User: The target is the FAD-binding FR-type domain of the electron transfer subunit of probable dihydroorotate dehydrogenase B (NAD(+)) from Methanosarcina acetivorans.

Target sequence: MLPLNVTITQITEESPLVRTFFFDHRFEDMDPGQFVMVWVRGVDEVPMGLSRNNSITVQKVGEATSKLFELKEGDSFGLRGPFGKGFTL

Starting nanobody, numbered sequentially: EVQVVESGGGLVQPGGSLRLSCAASGFDSAGITSVTGWYRQAPGNQHERVAIIVDEANKYYPDSVKGRFTISRDNAKNTGYLQMNSLKSEDTAVYYCATWLRVSPLFWQSYWGQGTQVTVSS

The two are predicted to dock like this:
Amino acid sequence: MLPLNVTITQITEESPLVRTFFFDHRFEDMDPGQFVMVWVRGVDEVPMGLSRNNSITVQKVGEATSKLFELKEGDSFGLRGPFGKGFTL
Amino acid sequence: EVQVVESGGGLVQPGGSLRLSCAASGFDSAGITSVTGWYRQAPGNQHERVAIIVDEANKYYPDSVKGRFTISRDNAKNTGYLQMNSLKSEDTAVYYCATWLRVSPLFWQSYWGQGTQVTVSS
Repeated sequence: MLPLNVTITQITEESPLVRTFFFDHRFEDMDPGQFVMVWVRGVDEVPMGLSRNNSITVQKVGEATSKLFELKEGDSFGLRGPFGKGFTL
Repeated sequence: EVQVVESGGGLVQPGGSLRLSCAASGFDSAGITSVTGWYRQAPGNQHERVAIIVDEANKYYPDSVKGRFTISRDNAKNTGYLQMNSLKSEDTAVYYCATWLRVSPLFWQSYWGQGTQVTVSS
């Protein structure tokens, strides 16, 4: 299965190493605490938590997150998901 | 401290099979959310992901190994597995297990093993 391609619509700097990336897809039936697999071109996909039904909040800790931090509004990345049951377990 | 250890590599003839294991330890195993991936690197090549398991319904493979390799995970034992069938000489590589653990509501941390050698040769 190929990832869903999404376009970054807004980036919010939460701290020097933490950013929230909003994208042009909205998960309609998302539960809080679900996650996605994020794919940035040229780097293997990694899991990241959904902060909203249309955003991920990312800590810069490795190659994939560093590549994601190089992206700008209007750039694209891939998503699979949502996965997990959320926090109401 | 979290540790990830691969095992099960070795020398095998073309057409043979191997099963790799990826044992994770050093954290509370009850109910933790994890994602497991297997990667390989042959001399002179970049790392290639050969399998990833998000859960039992969501497993992904590149075309180079699809139909021959099967990833699985036993969450009670915190152990991942890669069953490799119909092995070819081009499968020769060091195989690495990567485990991502959900360490907070938003953030994940990765842990990698030391690698296990797989050699497919007559």

Model: All structures and effects on binding described here are computed predictions, not laboratory measurements.

User: What does V35I do in the binder's CDR1?

Model: Predicted affinity is about unchanged, so valine stays. Both side chains rest against target F35 and P47, and the extra carbon finds no new partner. Elsewhere, binder F107 loses touch with target V18.

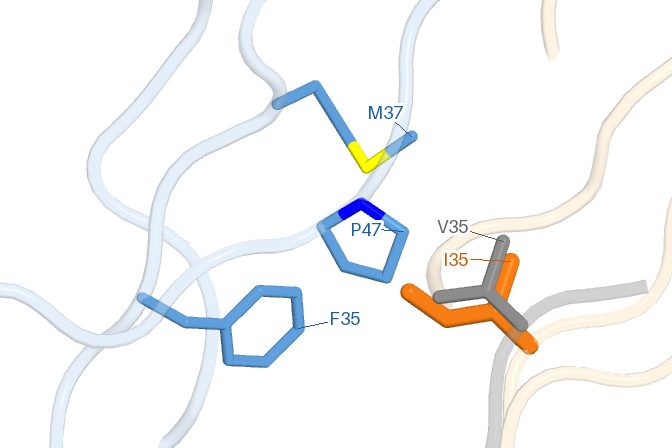
V35I, with the old side chain in gray, the new one in orange, and target F35, M37 and P47 in blue. The close-ups each come from a single predicted structure, whose polar contacts are dashed; the text goes by what most predictions agree on, which may be fewer bonds.

User: What about V54F in CDR2?

Model: It is strongly disfavored by the calculation and is dropped. Valine sits against a hydrophobic patch of target F35, M37 and F83, whereas the variant cannot be placed reliably. The ring is probably too bulky for that space.

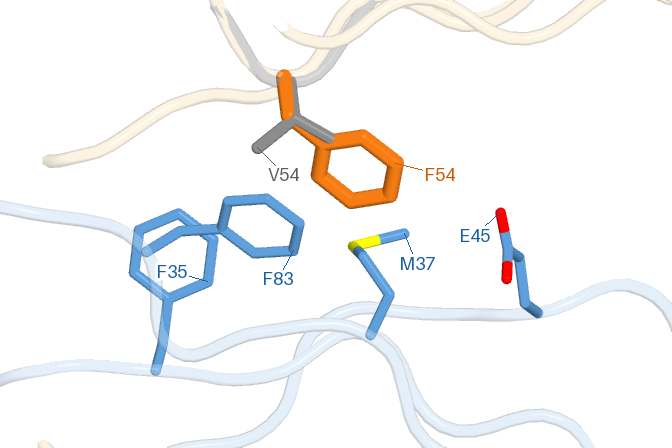
V54F overlaid on the earlier pose, with target F35, M37, E45 and F83.

User: And W100H in CDR3?

Model: It scores level with the working design, which keeps tryptophan. The smaller ring holds on to target P47 but lets go of V46. New contacts may compensate: binder Y39 hydrogen-bonds to the backbone of target E45, binder I52 meets that same residue, and binder Y60 shifts from target M1 to F83.

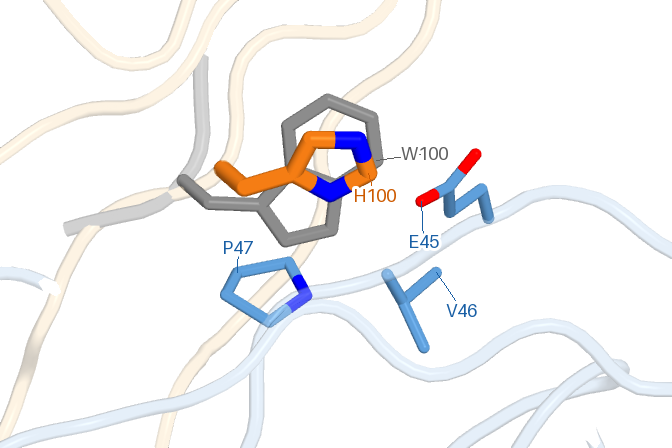
W100H beside target E45, V46 and P47.

User: How do Y60F in CDR2 and P105D in CDR3 fare together?

Model: Predicted affinity hardly moves, and neither is kept. Without its hydroxyl, the binder's ring at 60 trades target M1 for R80 and F83. Aspartate touches target F87 as proline does, while binder F107 loses target V18.

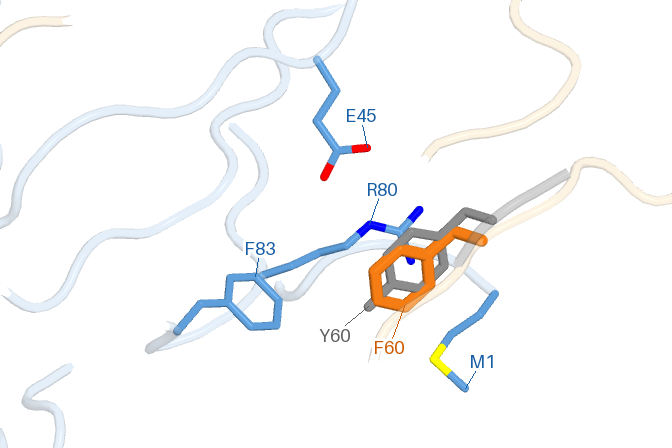
Y60F among target M1, E45, R80 and F83.

User: What does S34R in CDR1 do?

Model: It is predicted to bind about as tightly, so serine stays. Neither residue makes a lasting contact with the target, which may be why the added size and charge matter little.

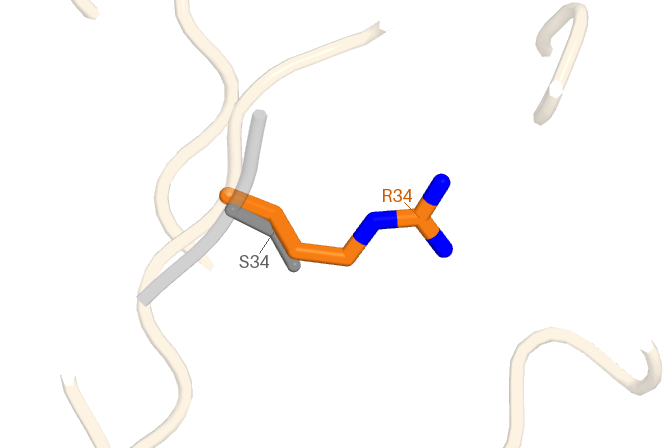
S34R, with no target residue near enough to draw.

User: How about F107L in CDR3?

Model: Predicted affinity falls, and the mutation is discarded. Phenylalanine lies against target strand residues V18, T57, V58 and Q59, but leucine yields no dependable pose. A flat ring may cover this surface better than a branched chain.

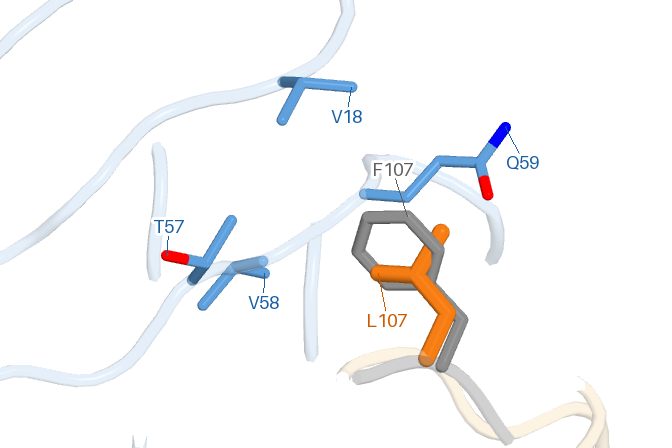
F107L with target V18, T57, V58 and Q59.

User: What happens with W100I?

Model: It scores below the working design and is set aside. Tryptophan covers target V46 and P47, while the variant's placement is uncertain. Since histidine is tolerated, a flat ring seems to matter more here than hydrophobicity alone.

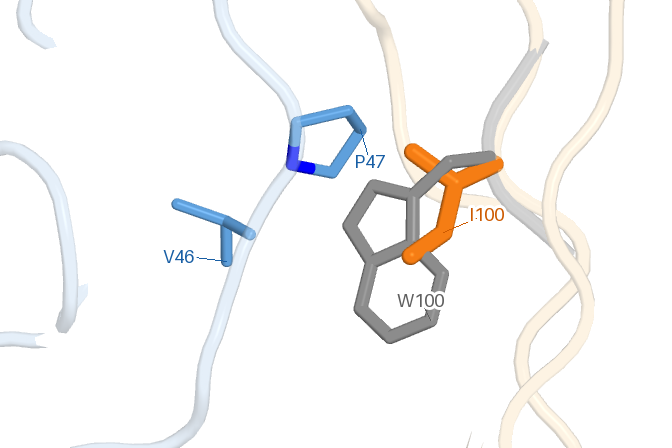
W100I next to target V46 and P47.

User: The next step pairs Y60W with F107T. What follows?

Model: The pair is predicted to bind more weakly and is not kept. Tryptophan only grazes target M1 and R80. Threonine replaces the phenylalanine's broad contact with a hydrogen bond to target Q59 and a contact with V61. Binder L106 loses its backbone hydrogen bond to target G49 and its contact with S51, and binder R49 stops packing against target E45. Either mutation could contribute.

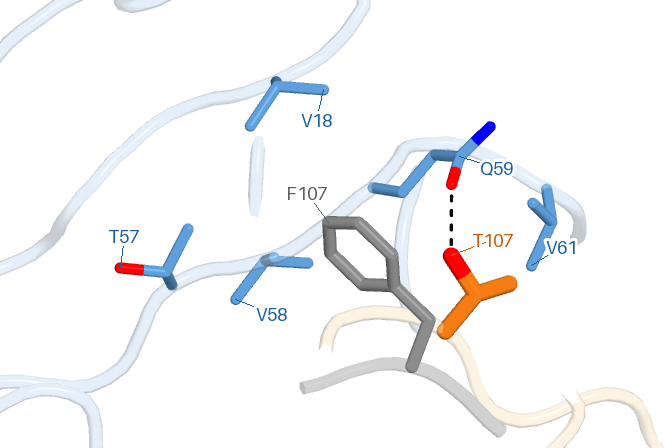
F107T with target V18, T57, V58, Q59 and V61.

User: What about P105L with W108F, both in CDR3?

Model: Predicted affinity rises, and both enter the working design. Leucine takes over proline's contact with target F87, and phenylalanine meets target F35, P47 and M48 just as tryptophan does. Binder R102 gains target F87, while binder F107 loses target V18. A more flexible hydrophobic residue and a smaller ring may fit this nonpolar surface better, but their effects cannot be separated.

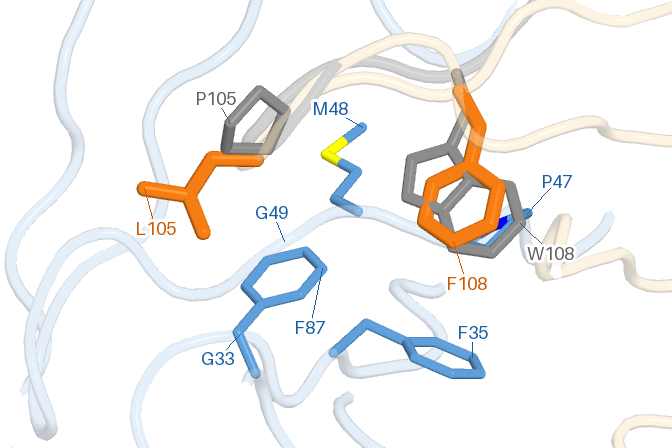
W108F and P105L with target G33, F35, P47, M48, G49 and F87.

User: And W100L with F107Y?

Model: This pair scores far below the new working design and is dropped. The original rings contact target V46 and P47, and target T57, V58 and Q59, respectively, but the variant has no trustworthy pose. Losing the ring at 100 could be enough, so the effect of tyrosine's hydroxyl is unknown.

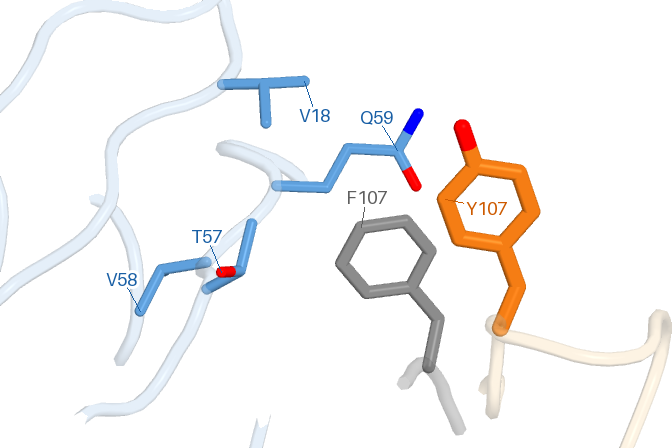
F107Y overlaid on the earlier pose, with target V18, T57, V58 and Q59.

User: What if W100L comes with L106T instead?

Model: Predicted affinity falls sharply, so neither is adopted. Binder L106 pairs its backbone with target G49 and leans on target S51 and T57, whereas the variant cannot be positioned with confidence. Shorter, polar threonine may fit poorly, but W100L again clouds the cause.

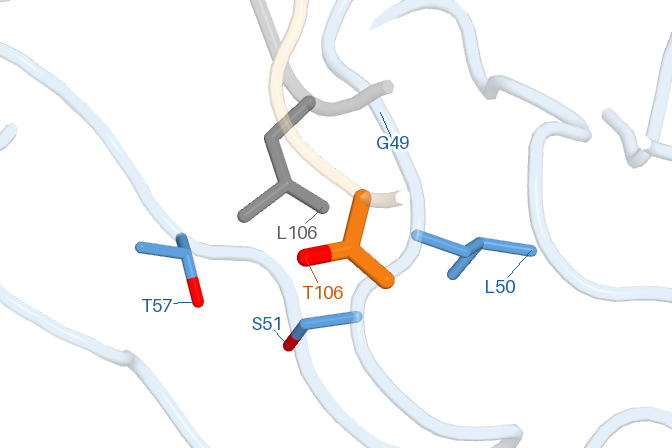
L106T near target G49, L50, S51 and T57.

User: How does Y60S with W100I do?

Model: It is heavily disfavored by the calculation, and the working design stands. The step removes the tyrosine now touching target R80 and the tryptophan on target V46 and P47, leaving no reliable pose. W100I is already unfavorable alone, so serine's share is unclear.

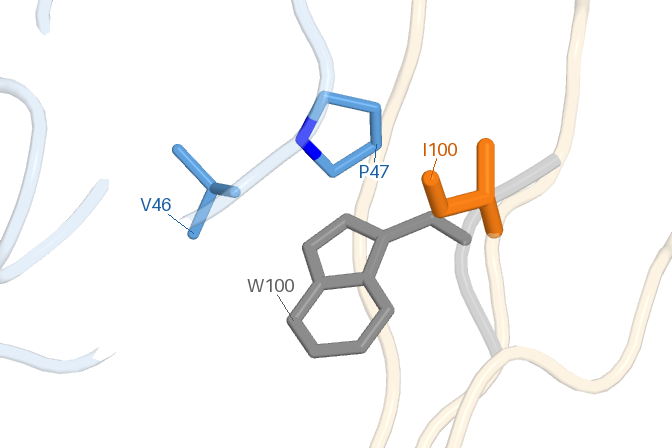
W100I overlaid on the earlier pose, with target V46 and P47.

User: What does V35W do?

Model: The variant is predicted to bind far more weakly and is rejected. Binder V35 now nestles against target F35, M37 and P47, and with tryptophan no convincing arrangement emerges. The space apparently accepts isoleucine but not a large double ring.

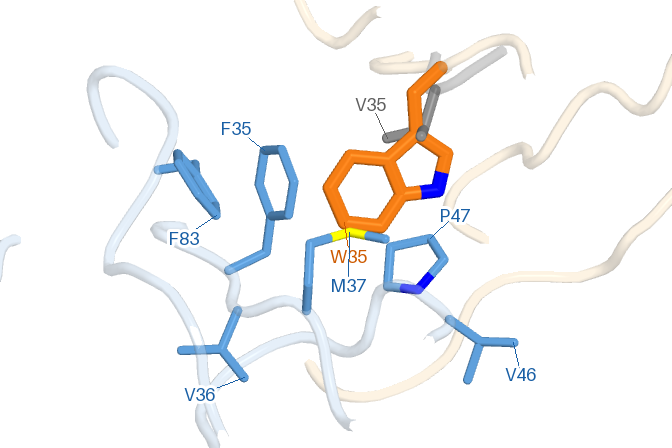
V35W overlaid on the earlier pose, with target F35, V36, M37, V46, P47 and F83.

User: And V54I?

Model: It is favored by the calculation and joins the working design. Isoleucine keeps valine's partners, target F35, M37 and F83, and its extra carbon plausibly fills the patch more completely without phenylalanine's bulk. Binder framework residue H47 also gains target D44, while binder V35 loses target M37.

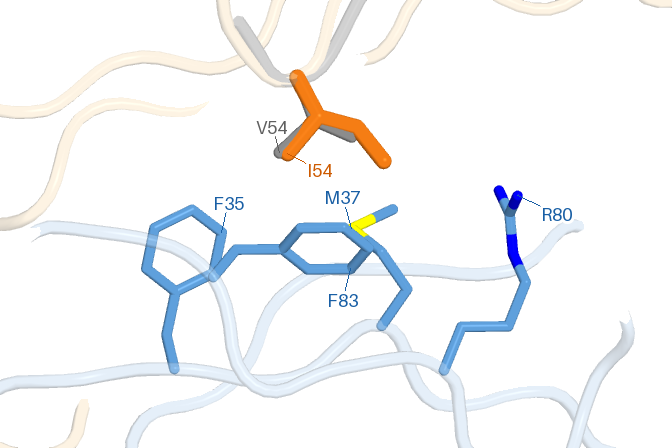
V54I with target F35, M37, R80 and F83.

User: What about I54A?

Model: Predicted affinity falls steeply, so isoleucine stays. Alanine still touches target F35 and F83 but no longer reaches M37. Binder V35 and Y60 pick up target M37 and F83, respectively, and binder H47 loses target D44. A lone methyl group probably leaves the patch underfilled.

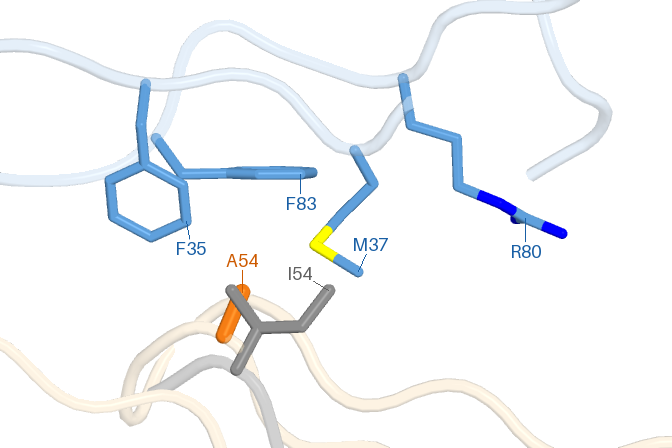
I54A with target F35, M37, R80 and F83.

User: How does Y60I fare?

Model: It scores about the same as the working design, which retains tyrosine. Of tyrosine's current partners, target M1 and R80, isoleucine keeps only R80, while binder V35 regains target M37. An aromatic ring appears unnecessary here.

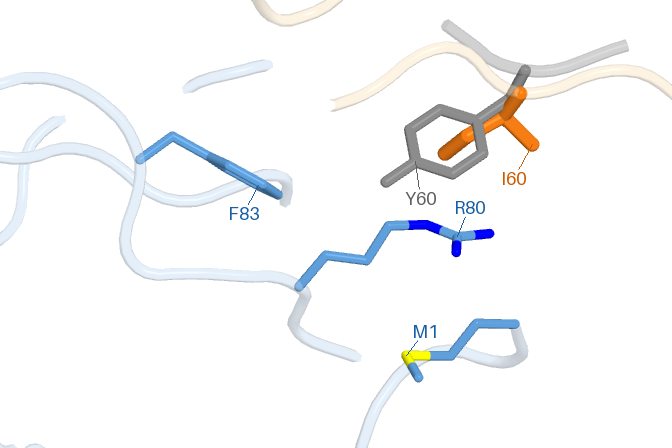
Y60I near target M1, R80 and F83.

User: What happens with F107P?

Model: It is predicted to bind much more weakly and is discarded. Phenylalanine touches target V58 and Q59 at this stage, and proline keeps only Q59. Binder L106 loses its backbone bond to target G49 and its contact with S51, and binder H47 loses target D44. Besides removing the aromatic surface, proline may bend the neighboring backbone out of position.

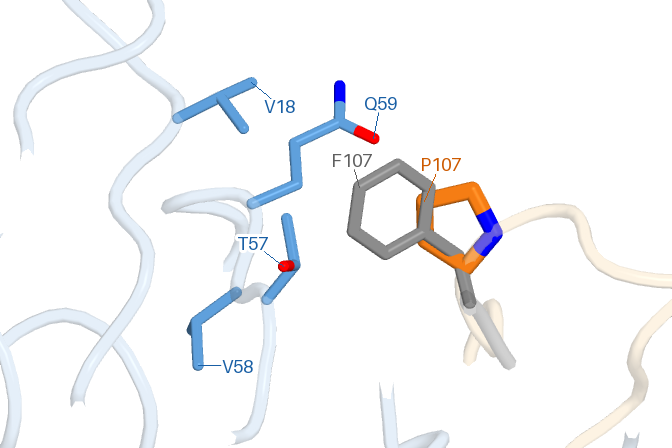
F107P with target V18, T57, V58 and Q59.

User: And R102K in CDR3?

Model: It scores above the working design and is carried forward. Arginine hydrogen-bonds to the backbones of target G33 and Q34 and rests against G33. Lysine, also positive, keeps only the hydrogen bond to G33, so the contacts do not explain the gain.

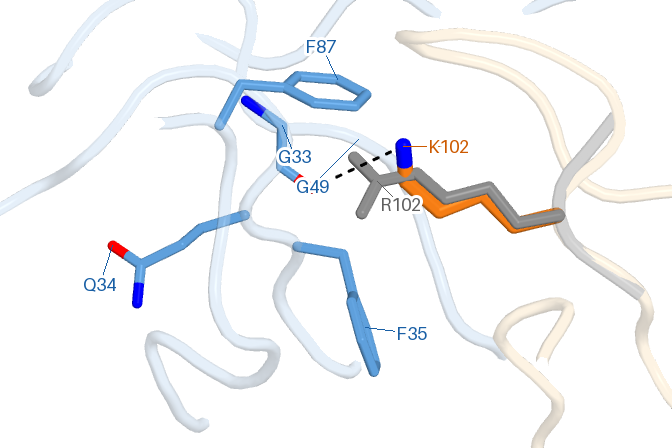
R102K with target G33, Q34, F35, G49 and F87.

User: What does W100R do?

Model: Predicted affinity falls a long way, and tryptophan stays. Its contact with target V46 and P47 gives way to an uncertain pose. A flexible, charged chain is probably a poor substitute for a ring on these nonpolar residues.

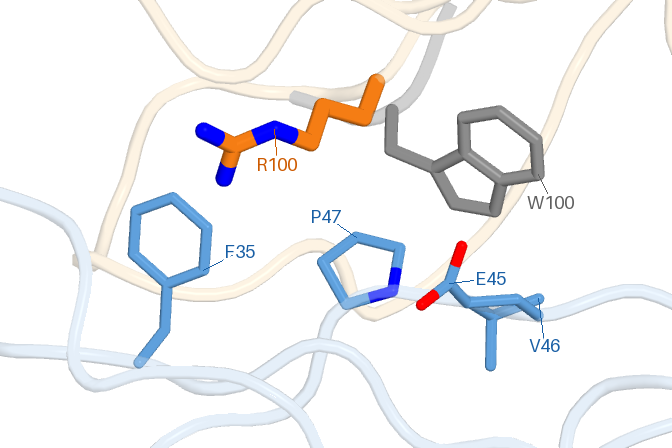
W100R overlaid on the earlier pose, with target F35, E45, V46 and P47.

User: Where does that leave the working design?

Model: The best design overall carries V54I, R102K, P105L and W108F. It is predicted to bind far more tightly than the starting nanobody, with a confidently modelled interface.

Final sequence: EVQVVESGGGLVQPGGSLRLSCAASGFDSAGITSVTGWYRQAPGNQHERVAIIIDEANKYYPDSVKGRFTISRDNAKNTGYLQMNSLKSEDTAVYYCATWLKVSLLFFQSYWGQGTQVTVSS

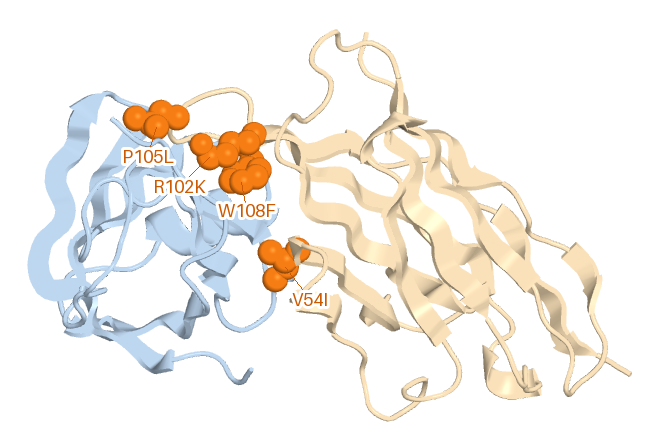
The final complex, with the target in pale blue, the binder in pale orange and the side chains that differ from the start as orange spheres.

User: What does this target want from a binder?

Model: The predictions favor closely sized hydrophobic side chains around target F35, M37, P47 and F83. At binder position 54, isoleucine does best, while alanine and phenylalanine are strongly disfavored. Binder position 35 accepts valine or isoleucine, but not tryptophan.

In CDR3, they favor tryptophan or histidine at 100 against target P47, and phenylalanine at 107 along target T57 to Q59. Binder L106 supplies a backbone hydrogen bond to target G49 that seems worth preserving. Leucine at 105 and phenylalanine at 108 are favored as a pair, and lysine is preferred to arginine at 102. The binder's framework adds polar contacts, H47 with target D44 and R49 with target E45, though no mutation tests them.

Binder positions 34 and 60 look more tolerant. The predictions argue against isoleucine or arginine at 100, leucine or proline at 107, and large rings at 35 or 54.